# A minibinder against a Fusarium CENP-V/GFA domain protein

The starting design was a helical minibinder of 65 residues, directed at a CENP-V/GFA domain-containing protein from Fusarium.

Target: MSSDDTKNEGTYEAGCHCGYIGLSVTLSPPLPEYKVLDCNCSICRRGGYLLVYPTHKQLTWHNGSDKRVSRYQFNTKTRDHMFCPKCGASIGIDFEKKRPDNPLYGISVRQFNNIDLDSLQYEKFDGMHELEPAVDLSGKETDAKTGEPTASSV

Starting design: QRDLVAEMLRISARFDGTYSSEVRRAMMEEGGLSRDEFKAALLEAADRGISPAFTHAYLHADDYQ

This is the structural model for those sequences.
Amino acid sequence: MSSDDTKNEGTYEAGCHCGYIGLSVTLSPPLPEYKVLDCNCSICRRGGYLLVYPTHKQLTWHNGSDKRVSRYQFNTKTRDHMFCPKCGASIGIDFEKKRPDNPLYGISVRQFNNIDLDSLQYEKFDGMHELEPAVDLSGKETDAKTGEPTASSV
Amino acid sequence: QRDLVAEMLRISARFDGTYSSEVRRAMMEEGGLSRDEFKAALLEAADRGISPAFTHAYLHADDYQ
Repeated sequence: MSSDDTKNEGTYEAGCHCGYIGLSVTLSPPLPEYKVLDCNCSICRRGGYLLVYPTHKQLTWHNGSDKRVSRYQFNTKTRDHMFCPKCGASIGIDFEKKRPDNPLYGISVRQFNNIDLDSLQYEKFDGMHELEPAVDLSGKETDAKTGEPTASSV
Repeated sequence: QRDLVAEMLRISARFDGTYSSEVRRAMMEEGGLSRDEFKAALLEAADRGISPAFTHAYLHADDYQ
């Protein structure tokens, strides 16, 4: 049992639907005080991300799950979008390439076990209007006829 | 000395208490920050854990240029 009565934090078990990916996340402050980020940009909307930002030290992968996730990159390719290759569940984003000093994840609370998503506090981010459209989707996607990379839409 | 994160928080209160392009515009126009100085202020806000919106803005800074 954690002896965290003197600390303002919570630890949450999470994973994909099929059980292939599993992890524990520690947040300070705990939910629901920790505001969850809800961005409407093209990748966040499609992934259904509701993000919290643990450091790599605040996240423990279970059963080698860090090597089981599939990773997608686009545009600047500094963000690894992680998903389960078996059931497709969106896990989140690994920001180590963007910030190698004390790196962060962005983890979707949609994957947290036994949590009431309607009880949480959300902070909106208008990524559709604040972010430029992606210009390089070559996480290996190209136009089938030309071989050229395709742009994403908002 | 100037505390840019505290200034950014005060400005954000004028715009629903979160990050938006209005906060960026006000910091640059009223606060006199260059684009690079504003990106540095976002980095500091992210390091201090001010809010997820400012953390998200910093982590995607190269996507809104």

The binder's fourth helix lay across the target, with Pro52, Thr55, His56 and Leu59 gathered around target Tyr53. Binder Tyr19, in a loop, rested on target Phe125 and Glu130. Salt bridges joined binder Arg24, Asp47, Asp62 and Asp63 to target Glu130, Arg99, Lys98 and Arg79, respectively.

All structures and effects described here are computed predictions, plausible but untested by experiment. Each mutant was made from, and compared with, the best design so far, called the incumbent.

## 1. Ala46 to Ser, Pro52 to Leu, Asp62 to Phe

These substitutions left predicted binding about where it was, and the starting design remained the incumbent. Ser46 hydrogen-bonded to target Arg99, while Leu52 reached target Tyr34 and Val36 but left Leu37. Phe62 gave up the salt bridge to target Lys98 and rested on Glu132. The pose shifted, and gains and losses apparently cancelled.

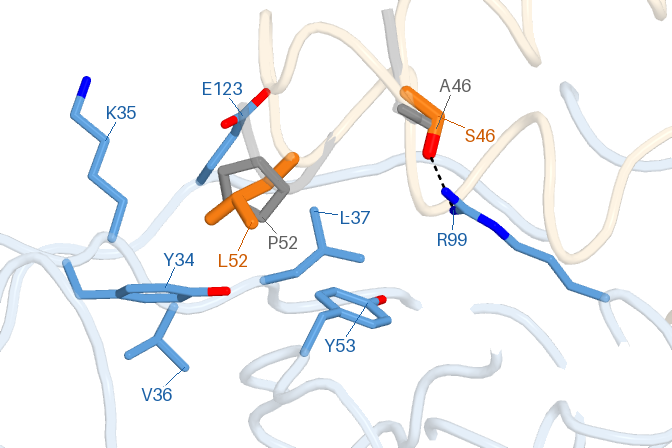
Pro52 to Leu and Ala46 to Ser near target Tyr34, Tyr53 and Arg99, with old side chains gray, new ones orange and target residues blue. Here and below, any dashes link polar atoms that lie close in one sampled model; the discussion ignores those that don't recur across predictions.

## 2. Arg24 to Gln, Pro52 to Arg, Tyr58 to Phe

All told, this mutant was predicted to bind more weakly, and it was set aside. No reliable pose emerged. Gln24 lacked the charge that had paired with target Glu130, and Arg52 brought a positive charge to a site beside target Lys35. Either could have contributed.

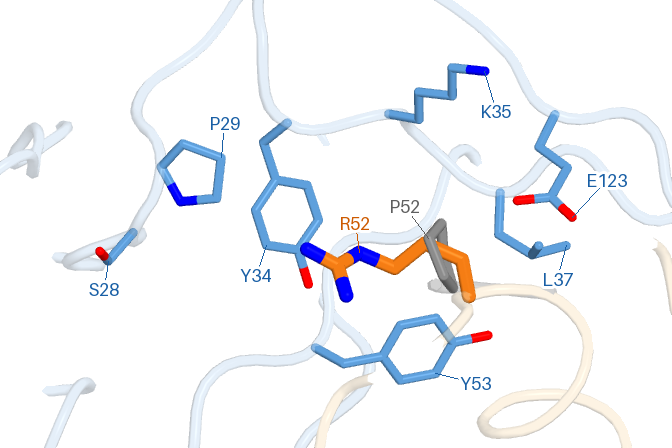
Pro52 to Arg, with target Tyr34, Lys35, Leu37 and Tyr53.

## 3. Pro52 to Tyr, Ala53 to Val, Leu59 to Ala

These changes were thought to leave the binder less able to bind, and were dropped. The complex could not be modelled with confidence. Two small residues at the start of helix 4 had grown, while the leucine lying on target Tyr53, Phe95 and Leu104 had shrunk, so crowding and lost packing were both possible.

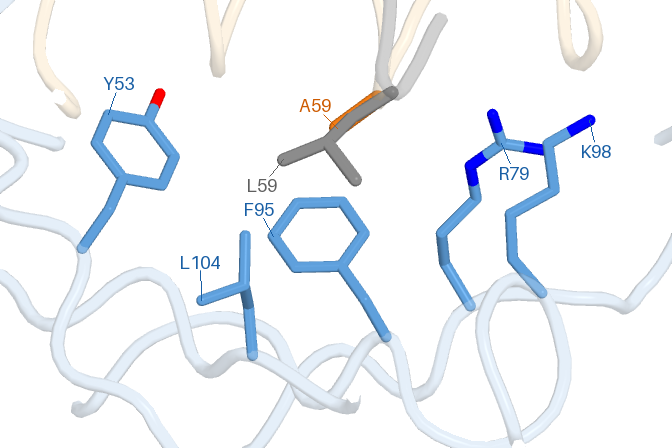
Leu59 to Ala, with target Tyr53, Phe95 and Leu104.

## 4. Tyr19 to Trp, Leu59 to Val

Predicted binding far surpassed that of the incumbent, and both substitutions were carried forward. Trp19 still lay on target Phe125 and Glu130, but its backbone now hydrogen-bonded to those of target Lys124 and Asp126. Val59 kept only target Phe95 among the leucine's partners. The larger ring may have seated the loop against the target's strand, although neither change was tested alone here.

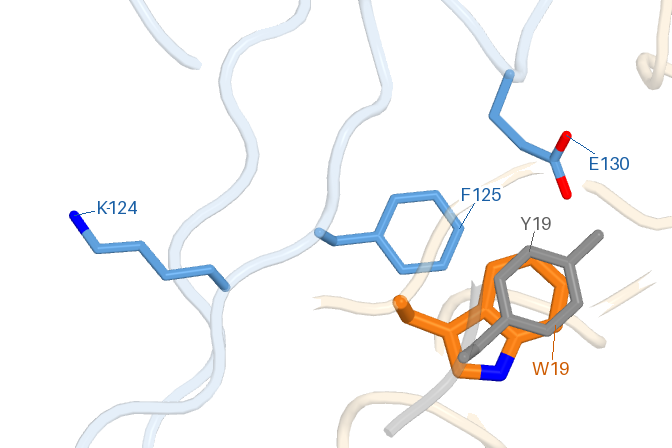
Tyr19 to Trp, with target Lys124, Phe125 and Glu130.

## 5. Ser51 to Thr, Thr55 to Tyr, His56 to Val

The predicted affinity fell sharply, and the incumbent stood. The mutant had no dependable pose. His56 had nestled among target Leu37, Cys39, Tyr53 and Phe125 and hydrogen-bonded to Tyr53, a bond that a valine side chain cannot make. The bulky Tyr55 may also have crowded that target tyrosine.

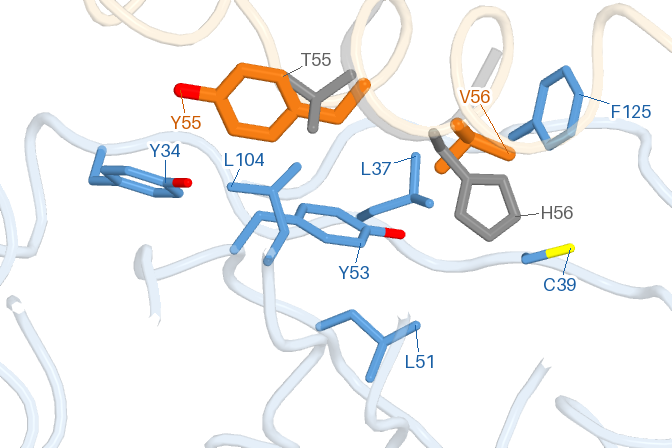
His56 to Val and Thr55 to Tyr, with target Leu37, Cys39, Tyr53 and Phe125.

## 6. Leu43 to Val, Gln65 to Asn

One would expect this mutant to bind more weakly than the incumbent, and it was not kept. The terminal Gln65 had spread over target Glu130, Leu131, Glu132 and Ala134 and bonded to the nearby backbone. The shorter Asn65 retained only a hydrogen bond to target His129 and packing against Glu132. Val43 lost the leucine's faint contact with target Arg99.

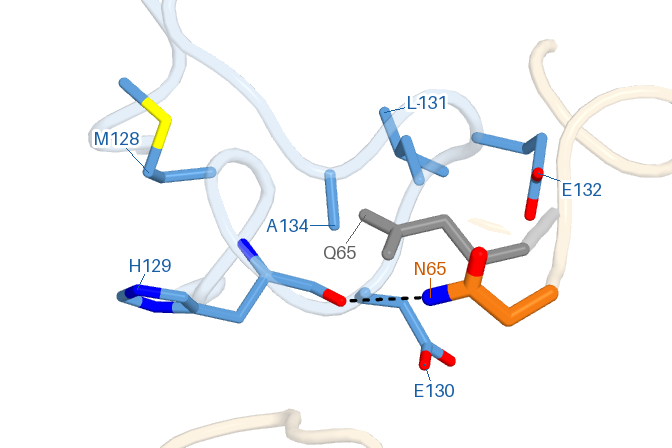
Gln65 to Asn, with target His129, Glu130, Leu131 and Glu132.

## 7. Ala46 to Asp

This substitution in helix 3 shifted predicted binding very unfavorably and was discarded. Ala46 had only grazed target Arg99, and Asp46 formed no salt bridge with it, nor any lasting target contact. Binder Trp19 also left target Glu130, and binder His60 lost its hydrogen bond to target Arg79. As serine had been tolerated in mutant 1, the charge may have been disruptive.

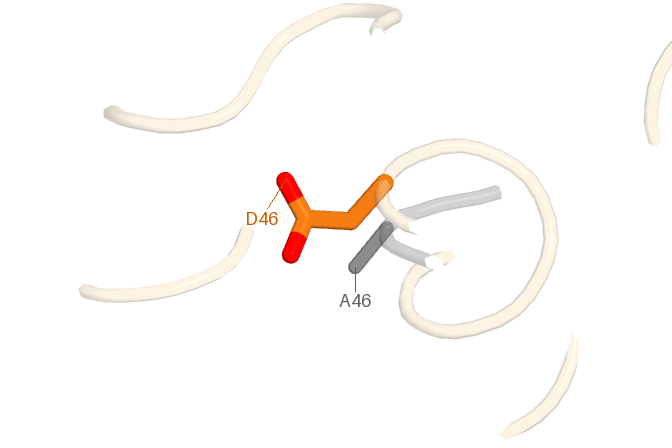
Ala46 to Asp, with the old binder laid onto the new pose and no target residue close enough to draw.

## 8. Ser21 to Asn

All told, this mutant was predicted to bind much more weakly, so Ser21 stayed. Asn21, in helix 2, kept the backbone hydrogen bond to target Glu130 and added packing against it. However, binder Trp19 and Arg24 both stopped packing against that glutamate, suggesting that the new contact came at their expense.

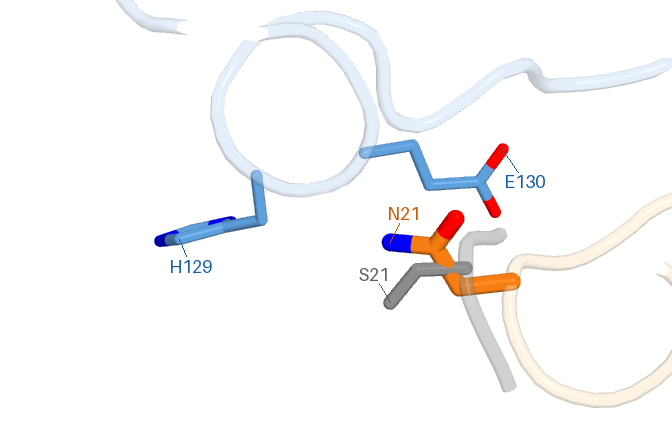
Ser21 to Asn, with target His129 and Glu130.

## 9. Leu43 to Val

Alone, this substitution was thought to leave the binder far less able to bind, and it was rejected. Leu43 had merely brushed target Arg99, so the contacts did not explain the loss. Valine, being β-branched, suits helices less well than leucine and may have unsettled helix 3. The result also meant that Asn65 could not be assumed to have harmed mutant 6.

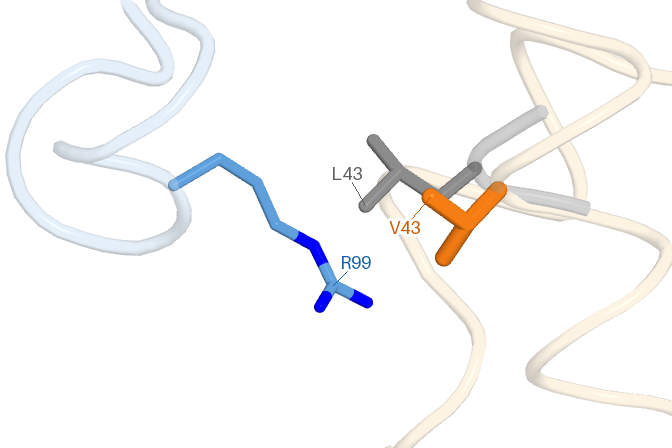
Leu43 to Val, with target Arg99.

## 10. Tyr64 to Phe

Predicted binding surpassed that of the incumbent, and Phe64 was adopted. Both rings, near the binder's C-terminus, lay against target Glu130 and Leu131. The tyrosine hydroxyl had made no hydrogen bond to the target, so removing it may have eased burial beside the leucine. Elsewhere, target Arg99 exchanged its salt-bridge partner from binder Asp47 to Asp62.

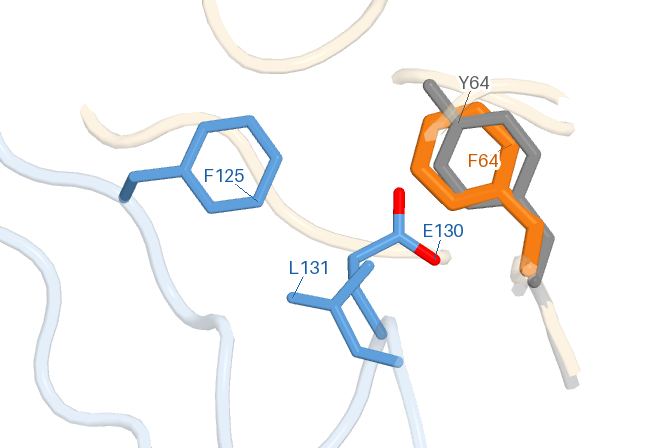
Tyr64 to Phe, with target Phe125, Glu130 and Leu131.

## 11. Ser20 to Ala, Leu43 to Ala, Asp63 to Asn

The computed affinity dropped steeply, leaving the incumbent in place. No trustworthy pose was found. Neutral Asn63 could not sustain the aspartate's salt bridges to target Arg79 and Lys98. Yet Leu43 had already proved sensitive, and Ser20 changed too, so the loss could not be assigned to charge alone.

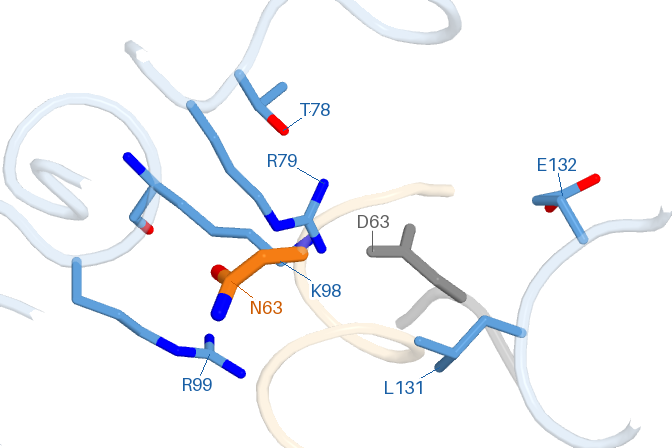
Asp63 to Asn, with the mutant laid onto the earlier design's pose near target Arg79 and Lys98.

## 12. His56 to Tyr

One would expect this mutant to bind far more weakly, and His56 was retained. Tyr56 touched the same target residues, Leu37, Cys39, Tyr53 and Phe125, and reached Leu51 as well, but lost the hydrogen bond to target Tyr53. The pocket seemed to favor a compact ring with a well-placed polar atom over extra surface.

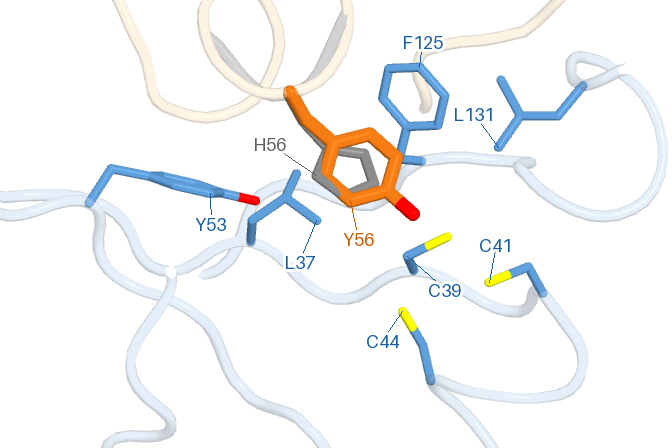
His56 to Tyr, with target Leu37, Cys39, Tyr53 and Phe125.

## 13. Trp19 to Ile

Placed in the incumbent, isoleucine shifted predicted binding strongly for the worse, and it went no further. Ile19 scarcely reached target Phe125 and lost contact with Glu130. The backbone hydrogen bonds to target Lys124 and Asp126 disappeared too. Hydrophobicity alone was evidently insufficient, and a broad ring probably helped position the loop.

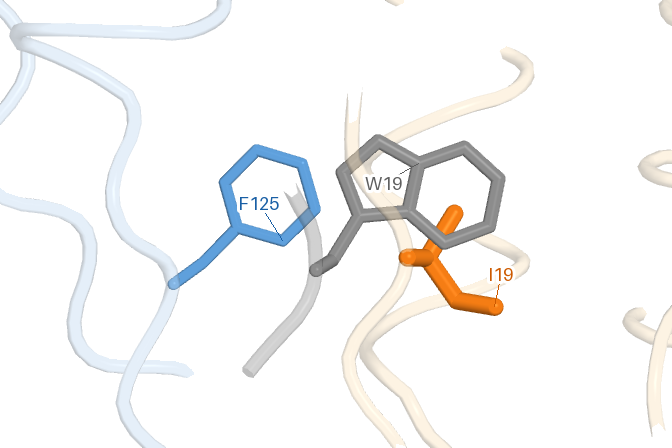
Trp19 to Ile, with the old binder laid onto the new pose beside target Phe125.

## 14. Ser12 to Leu, Ser21 to Pro, Ala61 to Phe

All told, this mutant was predicted to bind more strongly, and it became the incumbent. Where Ser21 had come to lie only lightly on target Glu130, Pro21 packed against both His129 and Glu130. Leu12 skimmed target Glu123, and Phe61 made no persistent contact. Proline often suits the start of a helix and offered the most visible explanation, but its effect was not isolated.

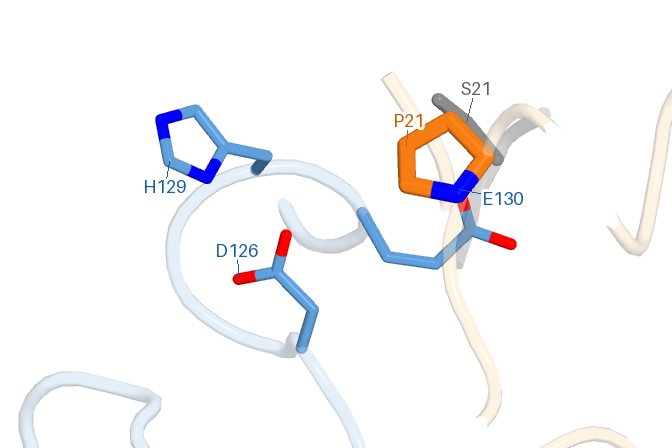
Ser21 to Pro, with target Asp126, His129 and Glu130.

## 15. Trp19 to Tyr, Pro21 to Ser, Phe64 to Tyr

These reversions were thought to leave the binder less able to bind, and none was kept. Tyr19 preserved the packing and backbone pairing but lost tryptophan's additional hydrogen bond to target Glu130. Ser21 traded packing on target His129 and Glu130 for a backbone bond to the latter, while Tyr64 kept the phenylalanine's partners. The result agreed with the earlier gains without separating their causes.

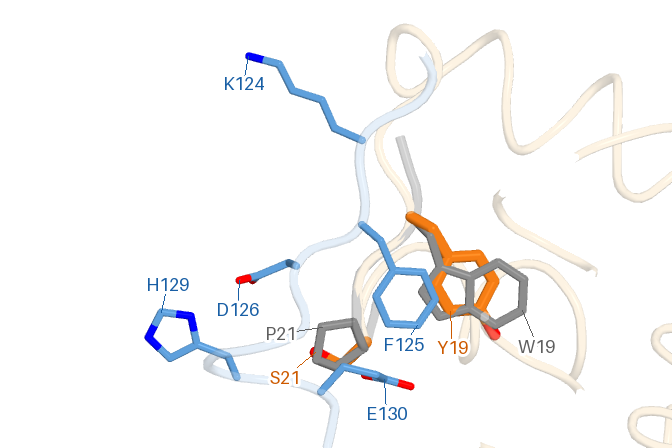
Trp19 to Tyr and Pro21 to Ser, with target Lys124, Phe125, His129 and Glu130.

## 16. Phe54 to Leu, Tyr58 to His, Val59 to Leu

Predicted binding exceeded that of the incumbent, and all three helix 4 substitutions were carried forward. Leu59 again spanned target Tyr53, Phe95 and Leu104, of which valine had packed only against Phe95. His58 hydrogen-bonded to target Arg99, whereas the tyrosine had just grazed Lys98. Position 54 stayed clear of the target. Fuller packing and the new bond could both have helped.

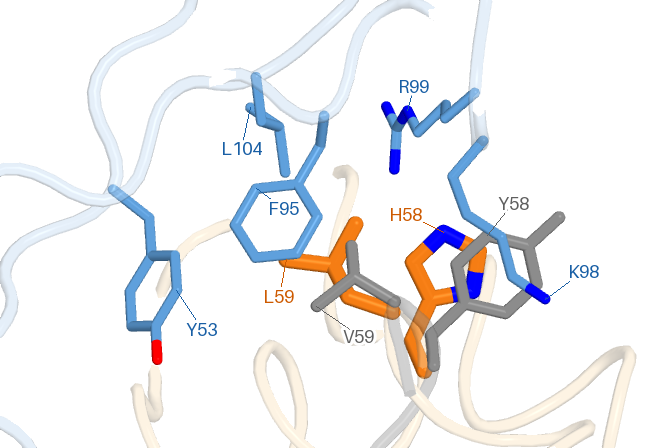
Val59 to Leu and Tyr58 to His, with target Tyr53, Phe95, Arg99 and Leu104.

## 17. Leu12 to Val, Ala53 to Phe, Ala57 to Leu

The predicted affinity went down markedly, and the incumbent held. Phe53 and Leu57 both pressed on target Phe125, while Val12 stayed peripheral. Binder Trp19 lost its hydrogen bonds to target Asp126 and Glu130, and binder Thr18 came away from target Lys124. The added bulk may have wedged the loop off the target.

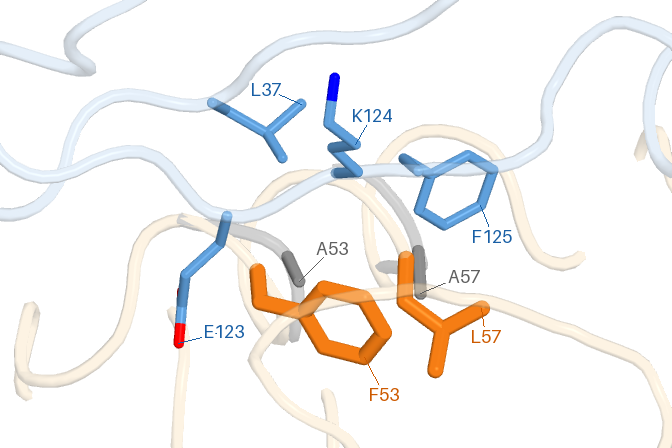
Ala53 to Phe and Ala57 to Leu, with target Leu37, Glu123 and Phe125.

## 18. Trp19 to Asn, Ala53 to Asn, Phe64 to Arg

One would expect this mutant to bind much less tightly, and it was abandoned. The pose shifted. Asn19 still touched target Phe125 and Glu130 but made none of tryptophan's hydrogen bonds, Asn53 lost target Glu123, and Arg64 left target Glu130 and Leu131. These polar side chains apparently could not hold the same surfaces.

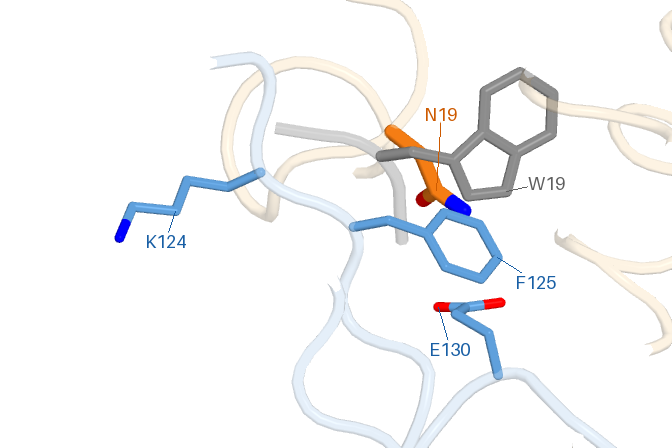
Trp19 to Asn, with target Lys124, Phe125 and Glu130.

## 19. Gly49 to Asp, Asp63 to Pro

Together, these substitutions shifted predicted binding heavily downward and were not adopted. No convincing pose resulted. Asp63 had formed a salt bridge with target Arg79, touched Leu131 and paired with the backbone of Glu132. Proline lacks both the charge and a backbone NH. Replacing Gly49, which had no regular target contact, may also have strained its loop.

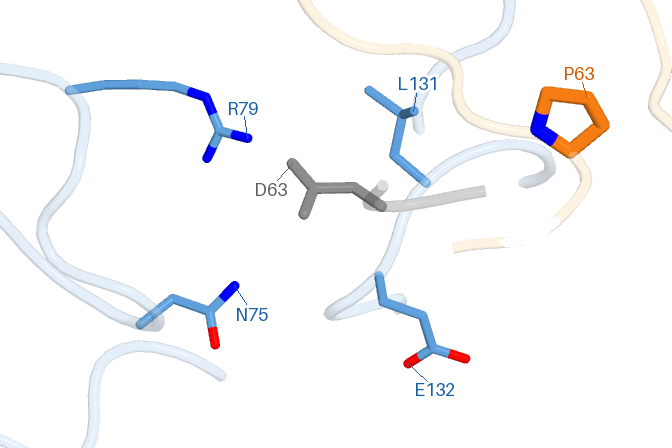
Asp63 to Pro, with the mutant laid onto the earlier design's pose near target Arg79, Leu131 and Glu132.

## The final design and what the target favored

Mutant 16 was the best design overall, with a confidently modelled interface and far better predicted binding than the start. It carried Leu12, Trp19, Pro21, Leu54, His58, Phe61 and Phe64, and had regained the original Leu59.

Final design: QRDLVAEMLRILARFDGTWSPEVRRAMMEEGGLSRDEFKAALLEAADRGISPALTHAHLHFDDFQ

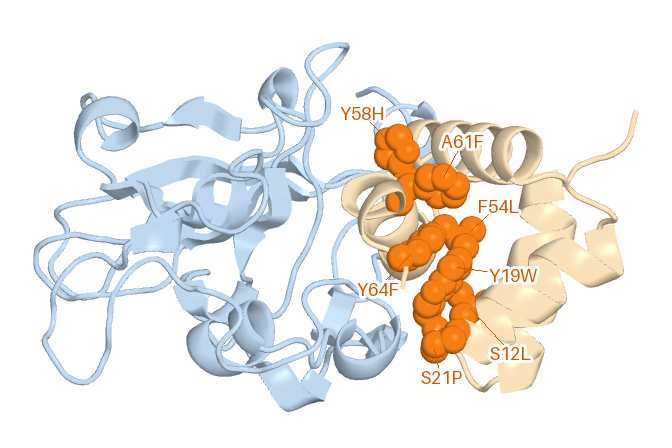
The final complex, with the target pale blue, the binder pale orange and side chains that differ from the start as orange spheres.

The predictions favored a large aromatic residue at binder position 19, preferably tryptophan, lying on target Phe125 and Glu130 while its backbone paired with Lys124 and Asp126. On helix 4 they favored histidine at 56, bonded to target Tyr53, and near the C-terminus phenylalanine at 64, against target Leu131. Each had support from a single substitution.

Grouped changes pointed less firmly to proline at 21, histidine at 58, leucine at 59 and small alanines at 53 and 57. Binder Asp47, Asp62 and Asp63 complemented target Arg99, Lys98 and Arg79, although Asp62 was replaced in one mutant without net predicted loss.

The predictions argued against asparagine at 21, aspartate at 46, shortening Leu43, enlarging His56 and removing the ring at 19. Above all, they disfavored added contacts that displaced the loop or cost a well-placed hydrogen bond.